Target, an actinomycete NRPS peptidyl-carrier protein (possibly a single domain of it): MTDQSRADRTTVVAVVEEIWRDVLDVPSGYEDATFIELNGQSITAVLIVNRIEEELGVVVDIGELFEDPRLDQFIEHVARLSRESLADR

Starting nanobody: EVQLVESGGGTVQPGGSLRLSCEVSGTFIYISAMGWDRQAPGKQRELVATIDRAGRTDYADSVKGRFAISRDKDKNTVYLEMNNLKPEDTAVYYCDVEYWDLDIMEKRHSWGQGTQVTVSS

Predicted structure:
């Protein structure tokens, strides 16, 4: 596939949620917790953005995670970046 | 802290070409963007070109169409290909890097020591 194969929103949501839950070891019932509340740290932030880049081809500024988002806020940001990447073609 | 090592400078005739390289290294850093500045004698330092992690580039008007910035994603190395060089391009060229210090989660900006580019007739 070309590097222009960008995921639609449904795929972005599914992949980012999987990465977030896996890296942060999210317990059941913690759907509204923020990155810091889930014990997010610099290394977990690097792991998240690197996996997103690898799996979705979307480059995320690691500082977005340091701003302590909830999962839904982070997903919306990644989805926006994915749309912007396609528009820049 | 980061270390930046520039290379590739030198003296060329007008119309000539040079390729600058800058290798960036450091512990616990996450590089956001890399670029090149230049400073000619008696002038203020000016931004020449930048490239971010997504590969998006930006150039000063004076070098558009003549200079090309690129990076090696597997190495923290940025390049500046300079073509159709003119006497006004004579300057010290500095690699610059924008990065996150992962120990303190703060954005930083650093410059190298510079490499001389001289375009003489």
């Amino acid at each position: 596939m070309t590097d222009q194969s960008r995921a639609d929103r449904t795929t972005v949501v599914a992949v980012v949620e999987e990465i977030w839950r896996d890296v942060l070891d999210v317990p059941s019932g913690y759907e509204d917790a923020t990155f810091i509340e889930l014990n997010g740290q610099s290394i977990t932030a690097v792991l998240i953005v690197n996996r997103i880049e690898e799996e979705l081809g979307v480059v995320v500024d690691i500082g977005e995670l340091f701003e302590d988002p909830r999962l839904d806020q982070f997903i919306e940001h990644v989805a926006r970046l994915s749309r912007e990447s396609l528009a820049d073609r | 802290e980061v270390q930046l090592v520039e290379s590739g400078g030198g003296t060329v005739q007008p119309g000539g070409s040079l390729r600058l390289s800058c290798e960036v290294s450091g512990t616990f850093i996450y590089i956001s963007a890399m670029g090149w500045d230049r400073q000619a004698p008696g002038k203020q330092r000016e931004l020449v070109a930048t490239i971010d992690r997504a590969g998006r580039t930006d150039y000063a008007d004076s070098v558009k169409g003549r200079f090309a910035i690129s990076r090696d994603k597997d190495k923290n190395t940025v390049y500046l290909e300079m073509n159709n060089l003119k006497p006004e391009d004579t300057a010290v060229y500095y690699c610059d890097v924008e990065y996150w210090d992962l120990d303190i989660m703060e954005k930083r900006h650093s410059w190298g020591q510079g490499t001389q580019v001289t375009v003489s007739s």

The site combines a largely hydrophobic helical patch (target Val46, Val49, Ile62, Gly63 and Phe66, edged by Ser42) with loop residue Val59 and two acids, Glu53 and Asp61. Both chains are numbered sequentially, without an antibody scheme. All structures and binding effects here are computed, and none was measured. Each step mutates the template, meaning the best design so far.

## Step 1

Binder Tyr30 rests on target Val49 and Ile62, Arg53 pairs with target Glu53, Trp100 covers target Ile62, Gly63 and Phe66, and Leu102 meets target Ser42, Val46 and Phe66. What do Tyr30Arg, Arg53Tyr, Trp100Tyr and Leu102Ile do together?

Result: Predicted binding is greatly reduced, and no reliable pose emerges. With four contact residues changed at once, none can be singled out.

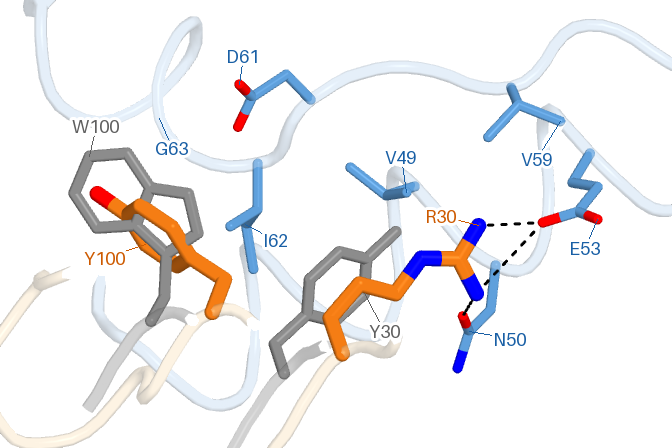
Trp100Tyr and Tyr30Arg near target Val49, Asp61 and Ile62, with old side chains gray, new ones orange and target residues blue. Throughout, dashed lines are the polar contacts of just the one model drawn; the text goes by what most predictions agree on, which may be fewer bonds.

## Step 2

In the binder's CDR1, Ser32 only grazes target Asp61, while Arg53 in CDR2 forms a salt bridge with target Glu53 and leans on Val59. How does Ser32Tyr with Arg53Lys fare?

Result: The pair is expected to hurt badly, leaving the pose uncertain. Lysine keeps the charge but may lack arginine's reach, or tyrosine may crowd the interface.

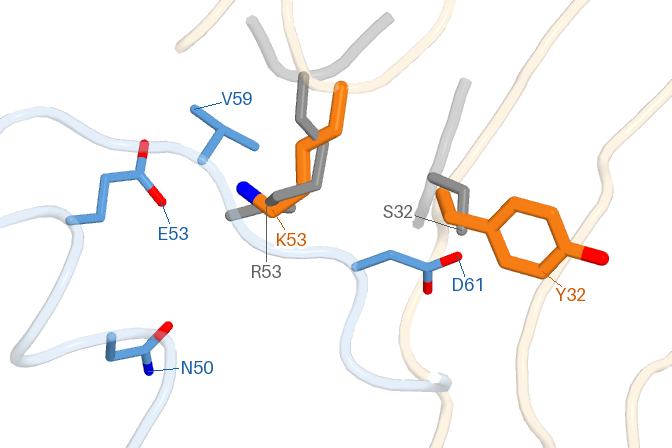
Arg53Lys and Ser32Tyr beside target Glu53, Val59 and Asp61.

## Step 3

Binder Ser32 brushes target Asp61, and Ala54 touches target Val59. What follows from Ser32Asn and Ala54Met?

Result: Predicted binding is reduced. The model cannot place the binder with confidence, so contacts offer no explanation.

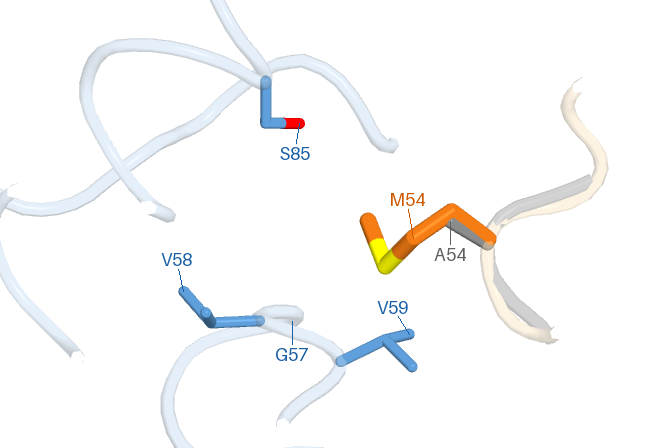
Ala54Met overlaid on the template's pose, near target Gly57, Val58 and Val59.

## Step 4

In CDR3, binder Trp100 hydrogen-bonds to target Asp61 and covers Ile62, Gly63 and Phe66, the last of which binder Met105 also touches. What is the effect of Trp100Val with Met105Tyr?

Result: Predicted binding is sharply reduced, with no dependable pose. Valine has neither the indole's broad face nor its hydrogen-bond donor, a likely cost, though the tyrosine may contribute.

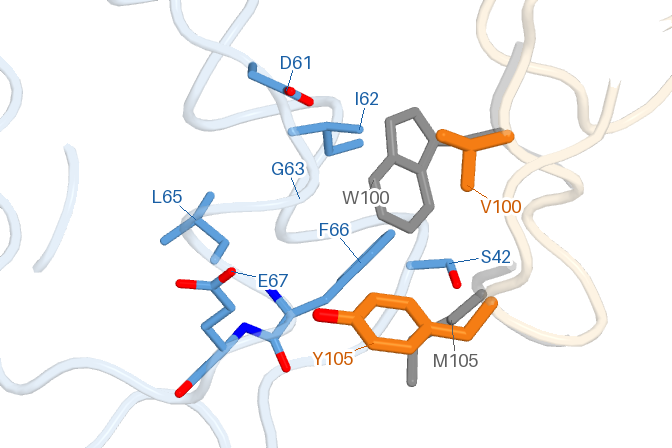
Trp100Val and Met105Tyr on the template's pose, near target Asp61, Ile62 and Phe66.

## Step 5

Binder Arg53 pairs with target Glu53. Binder Leu102 lies against target Ser42, Val46 and Phe66, its backbone hydrogen-bonded to that serine. What about Arg53Leu and Leu102Lys?

Result: These mutations are expected to hurt a great deal, and the placement becomes unreliable. One removes a salt bridge and the other brings charge to a nonpolar patch, so either could be responsible.

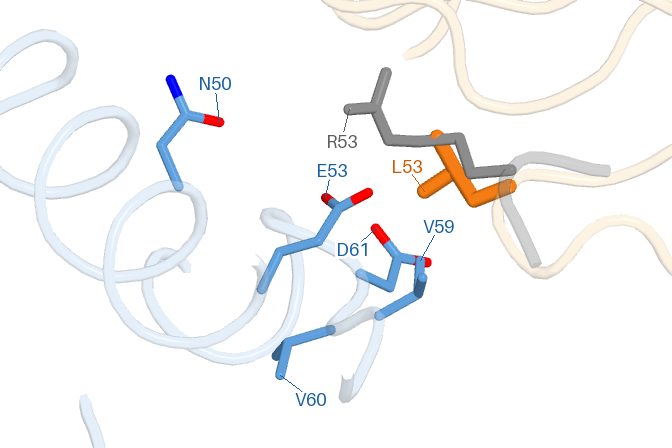
Arg53Leu on the template's pose, near target Asn50, Glu53 and Val59.

## Step 6

Binder Arg53 and Trp100 each engage a target acid, Glu53 and Asp61 respectively. How does the design respond to Arg53Glu and Trp100Met?

Result: Predicted binding is heavily reduced, without a trustworthy pose. The new glutamate may repel the target's Glu53, and methionine cannot supply tryptophan's hydrogen bond.

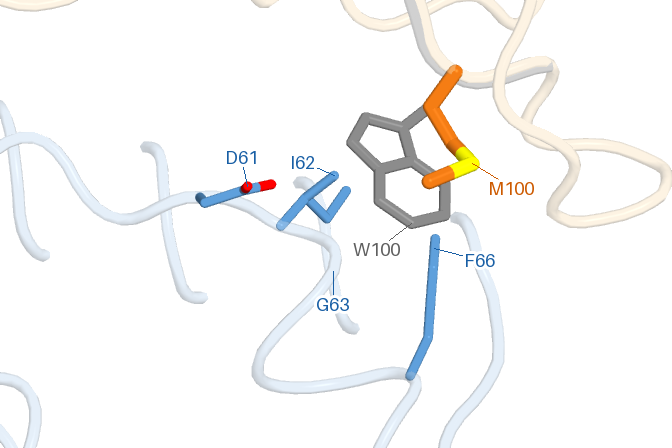
Trp100Met on the template's pose, near target Asp61, Ile62, Gly63 and Phe66.

## Step 7

Binder Leu102 and Met105 both press against target Phe66. What happens with Leu102Tyr and Met105Ile?

Result: The combination is expected to hurt severely, and no convincing pose is found. A bulky ring and a beta-branched side chain may fit poorly here despite being largely nonpolar.

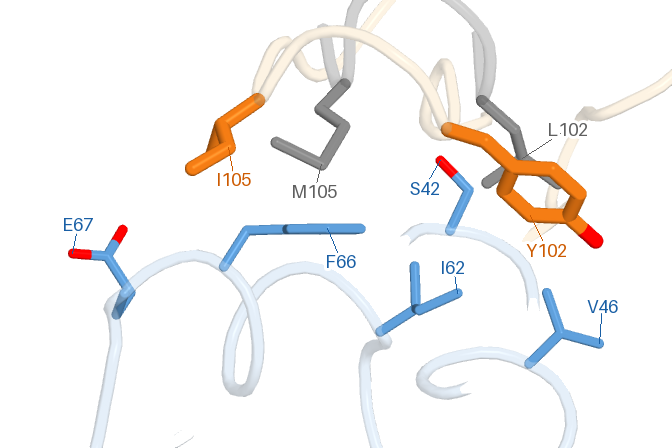
Leu102Tyr and Met105Ile near target Ser42, Val46 and Phe66.

## Step 8

Binder Ser32 has only a glancing contact with target Asp61, and Met105 rests on target Phe66. What do Ser32Asp and Met105Gln bring?

Result: Predicted binding is improved, and this becomes the template. Gln105 stays on target Phe66 and adds a hydrogen bond to Ser42. Binder Tyr30 also gains contact with target Val46 and a hydrogen bond to Asn50. These additions probably outweigh the like charges of binder Asp32 and target Asp61, though neither mutation is tested alone.

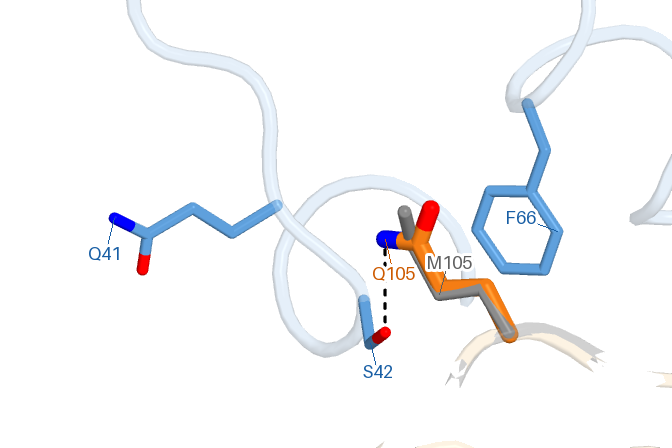
Met105Gln beside target Gln41, Ser42 and Phe66.

## Step 9

Binder Tyr30 now touches target Val46, Val49 and Ile62 and hydrogen-bonds to Asn50, while binder Asp32 sits close to target Asp61. Where do Tyr30Trp and Asp32Leu lead?

Result: The pair is expected to help, and both mutations are carried forward. Trp30 lies on target Val49, Asp61 and Ile62, and Leu32 also meets Asp61. The bond to target Asn50 is lost, and binder residues 30 and 102 both leave target Val46. Removing the charge repulsion and adding a wider ring plausibly more than compensate.

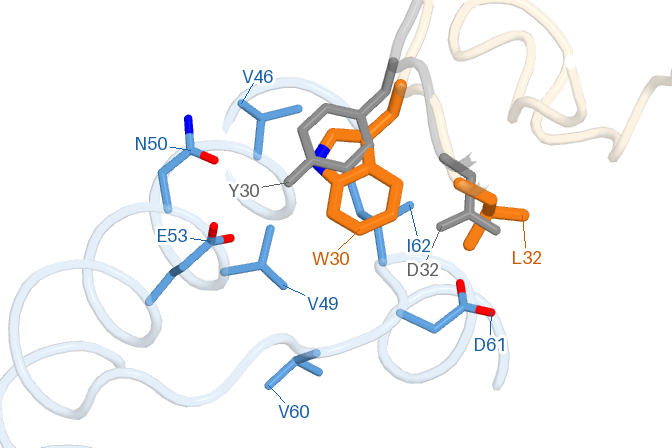
Tyr30Trp and Asp32Leu near target Val49, Asp61 and Ile62.

## Step 10

Binder Arg56 forms a salt bridge with target Asp88, whereas binder Ile104 has no lasting contact. What comes of Arg56Lys and Ile104Thr?

Result: Predicted binding is essentially unchanged, so the template stays. Neither new residue touches the target consistently, which suggests that this salt bridge contributes little.

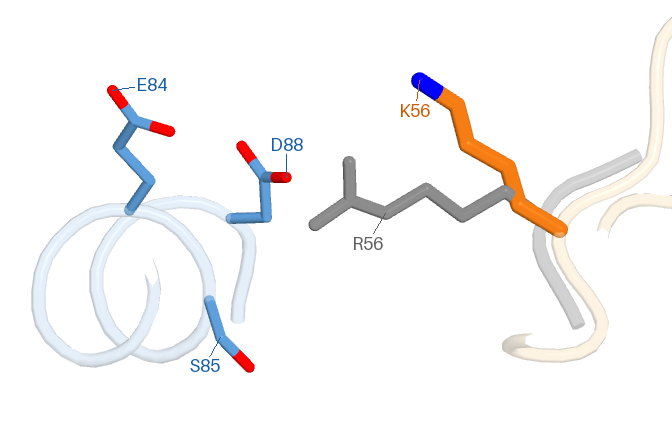
Arg56Lys near target Glu84, Ser85 and Asp88.

## Step 11

Binder Trp30 spans target Val49, Asp61 and Ile62, and Arg56 pairs with target Asp88. How do Trp30Val and Arg56Asn compare?

Result: Predicted binding is much reduced, and the pose is in doubt. Since losing the salt bridge made little difference in step 10, shrinking the tryptophan is the likelier cause.

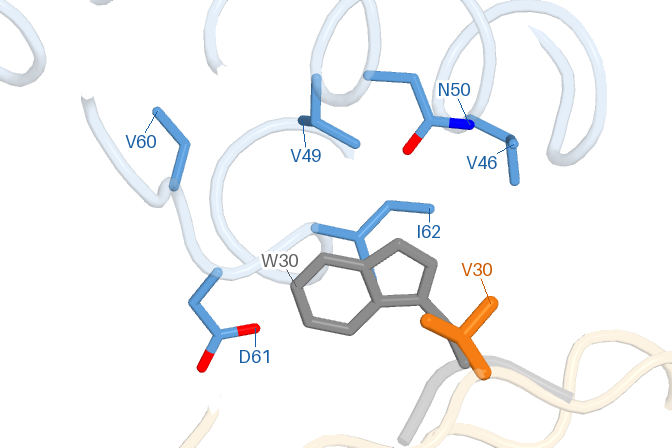
Trp30Val on the template's pose, near target Val49, Asp61 and Ile62.

## Step 12

Binder Trp30 covers target Val49, Asp61 and Ile62, Ala54 touches target Val59, Thr57 makes no stable contact, and Gln105 engages target Ser42 and Phe66. What do Trp30Tyr, Ala54Ile, Thr57Ser and Gln105Arg do?

Result: The set is expected to hurt considerably. Tyr30 recovers its earlier contacts, Ile54 reaches target Glu53 and Val59, and Ser57 remains unengaged. Arg105 keeps target Phe66 but loses the hydrogen bond to Ser42. That loss may matter, but with binder Arg53 and Trp100 gaining contacts, the interface does not readily explain so large a drop.

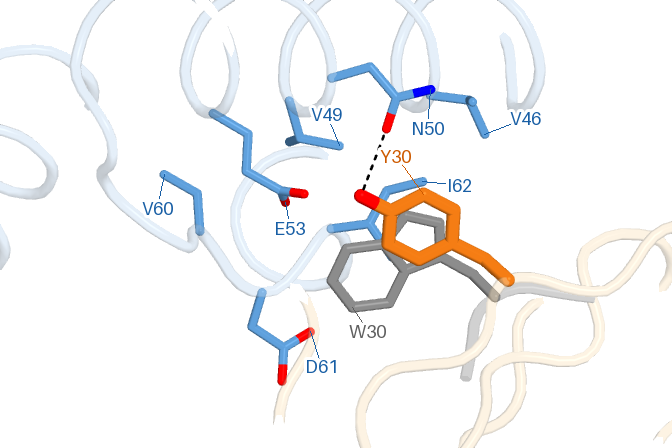
Trp30Tyr near target Val46, Val49, Asn50 and Ile62.

## Step 13

Binder Phe28 rests on target Ser42 and Ile43, Ala54 on target Val59, and Arg56 pairs with target Asp88, while binder Ile104 is unengaged. What is the effect of Phe28Tyr, Ala54Leu, Arg56Lys and Ile104Thr?

Result: Predicted binding is improved, and all four enter the template. Leu54 extends over target Gly57, Val58 and Val59, and Lys56 now lies against target Asp88 in a salt bridge. Tyr28 only skims target Ser42, and Thr104 stays free.

Elsewhere, binder Trp30 gains target Val46, binder Arg53 hydrogen-bonds to target Asn50 and presses on Glu53, and binder Leu102 leaves target Phe66. The mutations at 56 and 104 were neutral in step 10, so leucine's fit on the loop is a plausible, though unisolated, source of the gain.

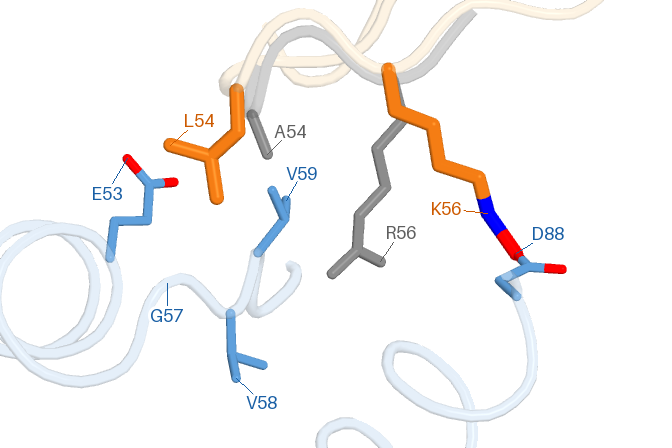
Ala54Leu and Arg56Lys near target Gly57, Val58, Val59 and Asp88, with the old binder laid onto the new pose.

## Step 14

Binder Tyr28 and Asp52 lightly touch target Ser42 and Val59 respectively. Binder Arg53 engages target Asn50, Glu53 and Val59, and Leu54 covers target residues 57 to 59. What follows from Tyr28Ser, Asp52Pro, Arg53Tyr and Leu54Met?

Result: Predicted binding is drastically reduced, with no settled pose. Losing the arginine's salt bridge is one candidate cause, and distortion of CDR2 by proline is another.

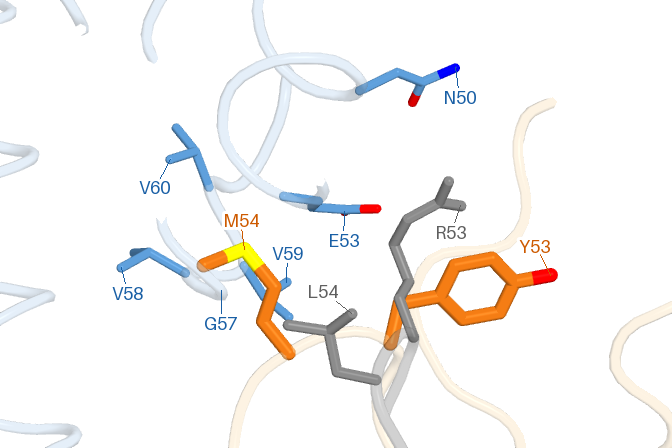
Leu54Met and Arg53Tyr on the template's pose, near target Asn50, Glu53 and Val59.

## Step 15

Binder Leu32 meets target Asp61, Leu54 covers target residues 57 to 59, Lys56 pairs with target Asp88, and Gln105 engages target Ser42 and Phe66. How do Leu32Ser, Leu54Ala, Lys56Arg and Gln105Pro fare?

Result: Together they are expected to hurt greatly. Ser32 hardly reaches target Asp61, Ala54 keeps only Val59, Arg56 disengages, and Pro105 retains just Phe66. Binder Leu102 regains target Phe66, but binder Arg53 loses its bond to target Asn50. The scattered losses probably add up.

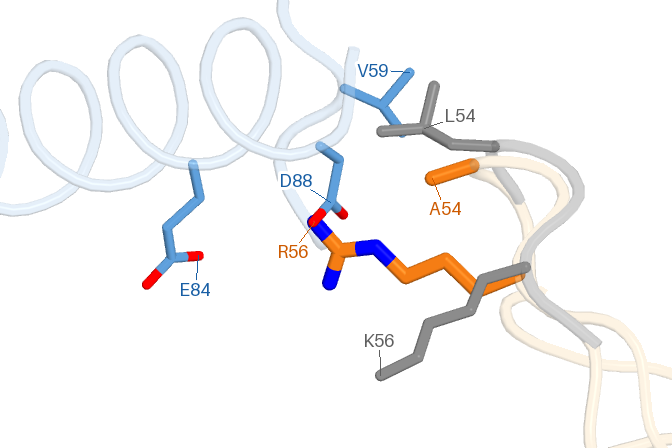
Leu54Ala and Lys56Arg near target Val59 and Asp88, with the old binder laid onto the new pose.

## Step 16

Binder Trp100 hydrogen-bonds to target Asp61 and lies across Asp61, Ile62, Gly63 and Phe66. Binder Gln105 bonds to target Ser42 and touches Phe66. What happens with Trp100His and Gln105Leu?

Result: Predicted binding is strongly reduced. His100 preserves the bond to target Asp61 but otherwise covers only Ile62, and Leu105 keeps target Phe66 without bonding to Ser42. Tryptophan's area, and glutamine's polar tip, may both matter.

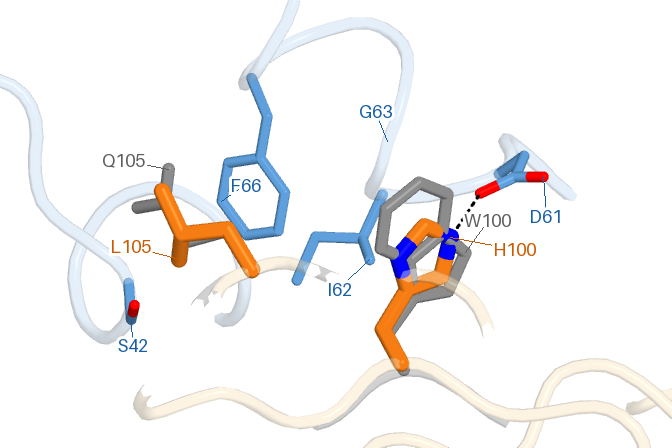
Trp100His and Gln105Leu near target Ser42, Asp61, Ile62 and Phe66.

## Step 17

Binder Trp30 and Trp100 share target Asp61 and Ile62, Leu54 rests on the target's Val59 loop, and Gln105 engages target Ser42 and Phe66. What do Trp30Tyr, Leu54Thr, Trp100Tyr and Gln105Arg do?

Result: The set is expected to hurt badly, and no credible pose remains. Three smaller side chains probably cover too little surface, and arginine may again miss target Ser42.

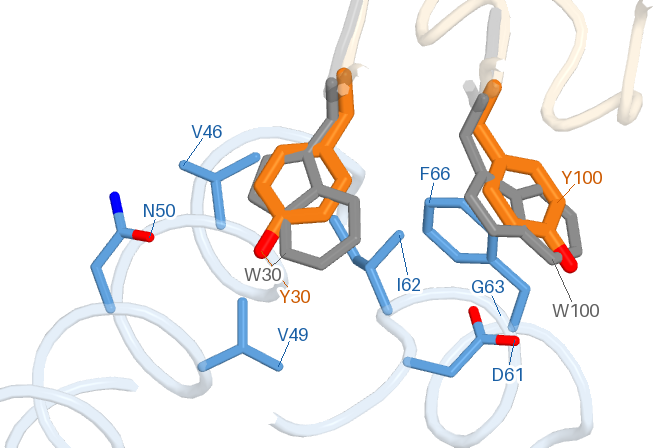
Trp30Tyr and Trp100Tyr near target Val49, Asp61, Ile62 and Phe66.

## What this target wants

The best design comes from step 13, with a confidently modelled interface and predicted binding far better than the start. It carries Phe28Tyr, Tyr30Trp, Ser32Leu, Ala54Leu, Arg56Lys, Ile104Thr and Met105Gln.

Its sequence is: EVQLVESGGGTVQPGGSLRLSCEVSGTYIWILAMGWDRQAPGKQRELVATIDRLGKTDYADSVKGRFAISRDKDKNTVYLEMNNLKPEDTAVYYCDVEYWDLDTQEKRHSWGQGTQVTVSS

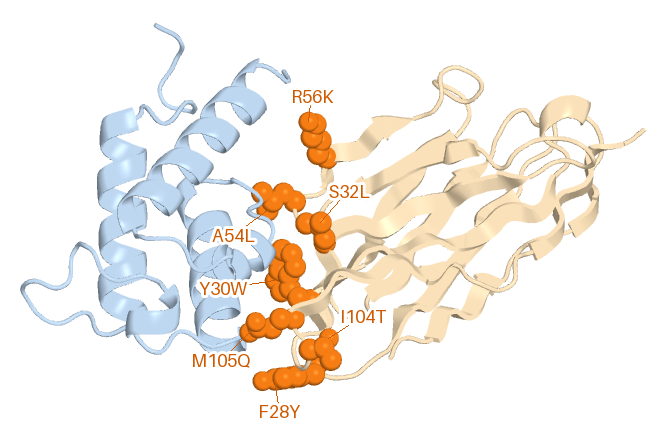
The final complex, with the target pale blue, the binder pale orange and side chains that differ from the start as orange spheres.

Mutations always came in groups, so preferences at single positions are inferences. The predictions favor broad aromatic cover on the helical patch: binder Trp30 over target Val46, Val49 and Ile62, and binder Trp100 over target Ile62, Gly63 and Phe66. They also favor binder leucines at 32 against target Asp61, at 54 along target residues 57 to 59, and at 102 beside target Ser42 and Val46.

Around that core, they favor specific polar partners: binder Arg53 for target Glu53 and Asn50, Gln105 for target Ser42, and the Trp100 ring nitrogen and the unmutated Lys107 for target Asp61. The salt bridge from binder position 56 to target Asp88 appears secondary, and position 104 makes no steady contact.

The predictions argue against replacing binder Arg53, Trp100 or Leu102, shrinking residue 30 to valine, or giving up the hydrogen bond from Gln105. Similar chemistry is no safe guide, since lysine at 53, isoleucine at 102, and methionine or isoleucine at 54 appear only in designs with reduced predicted binding.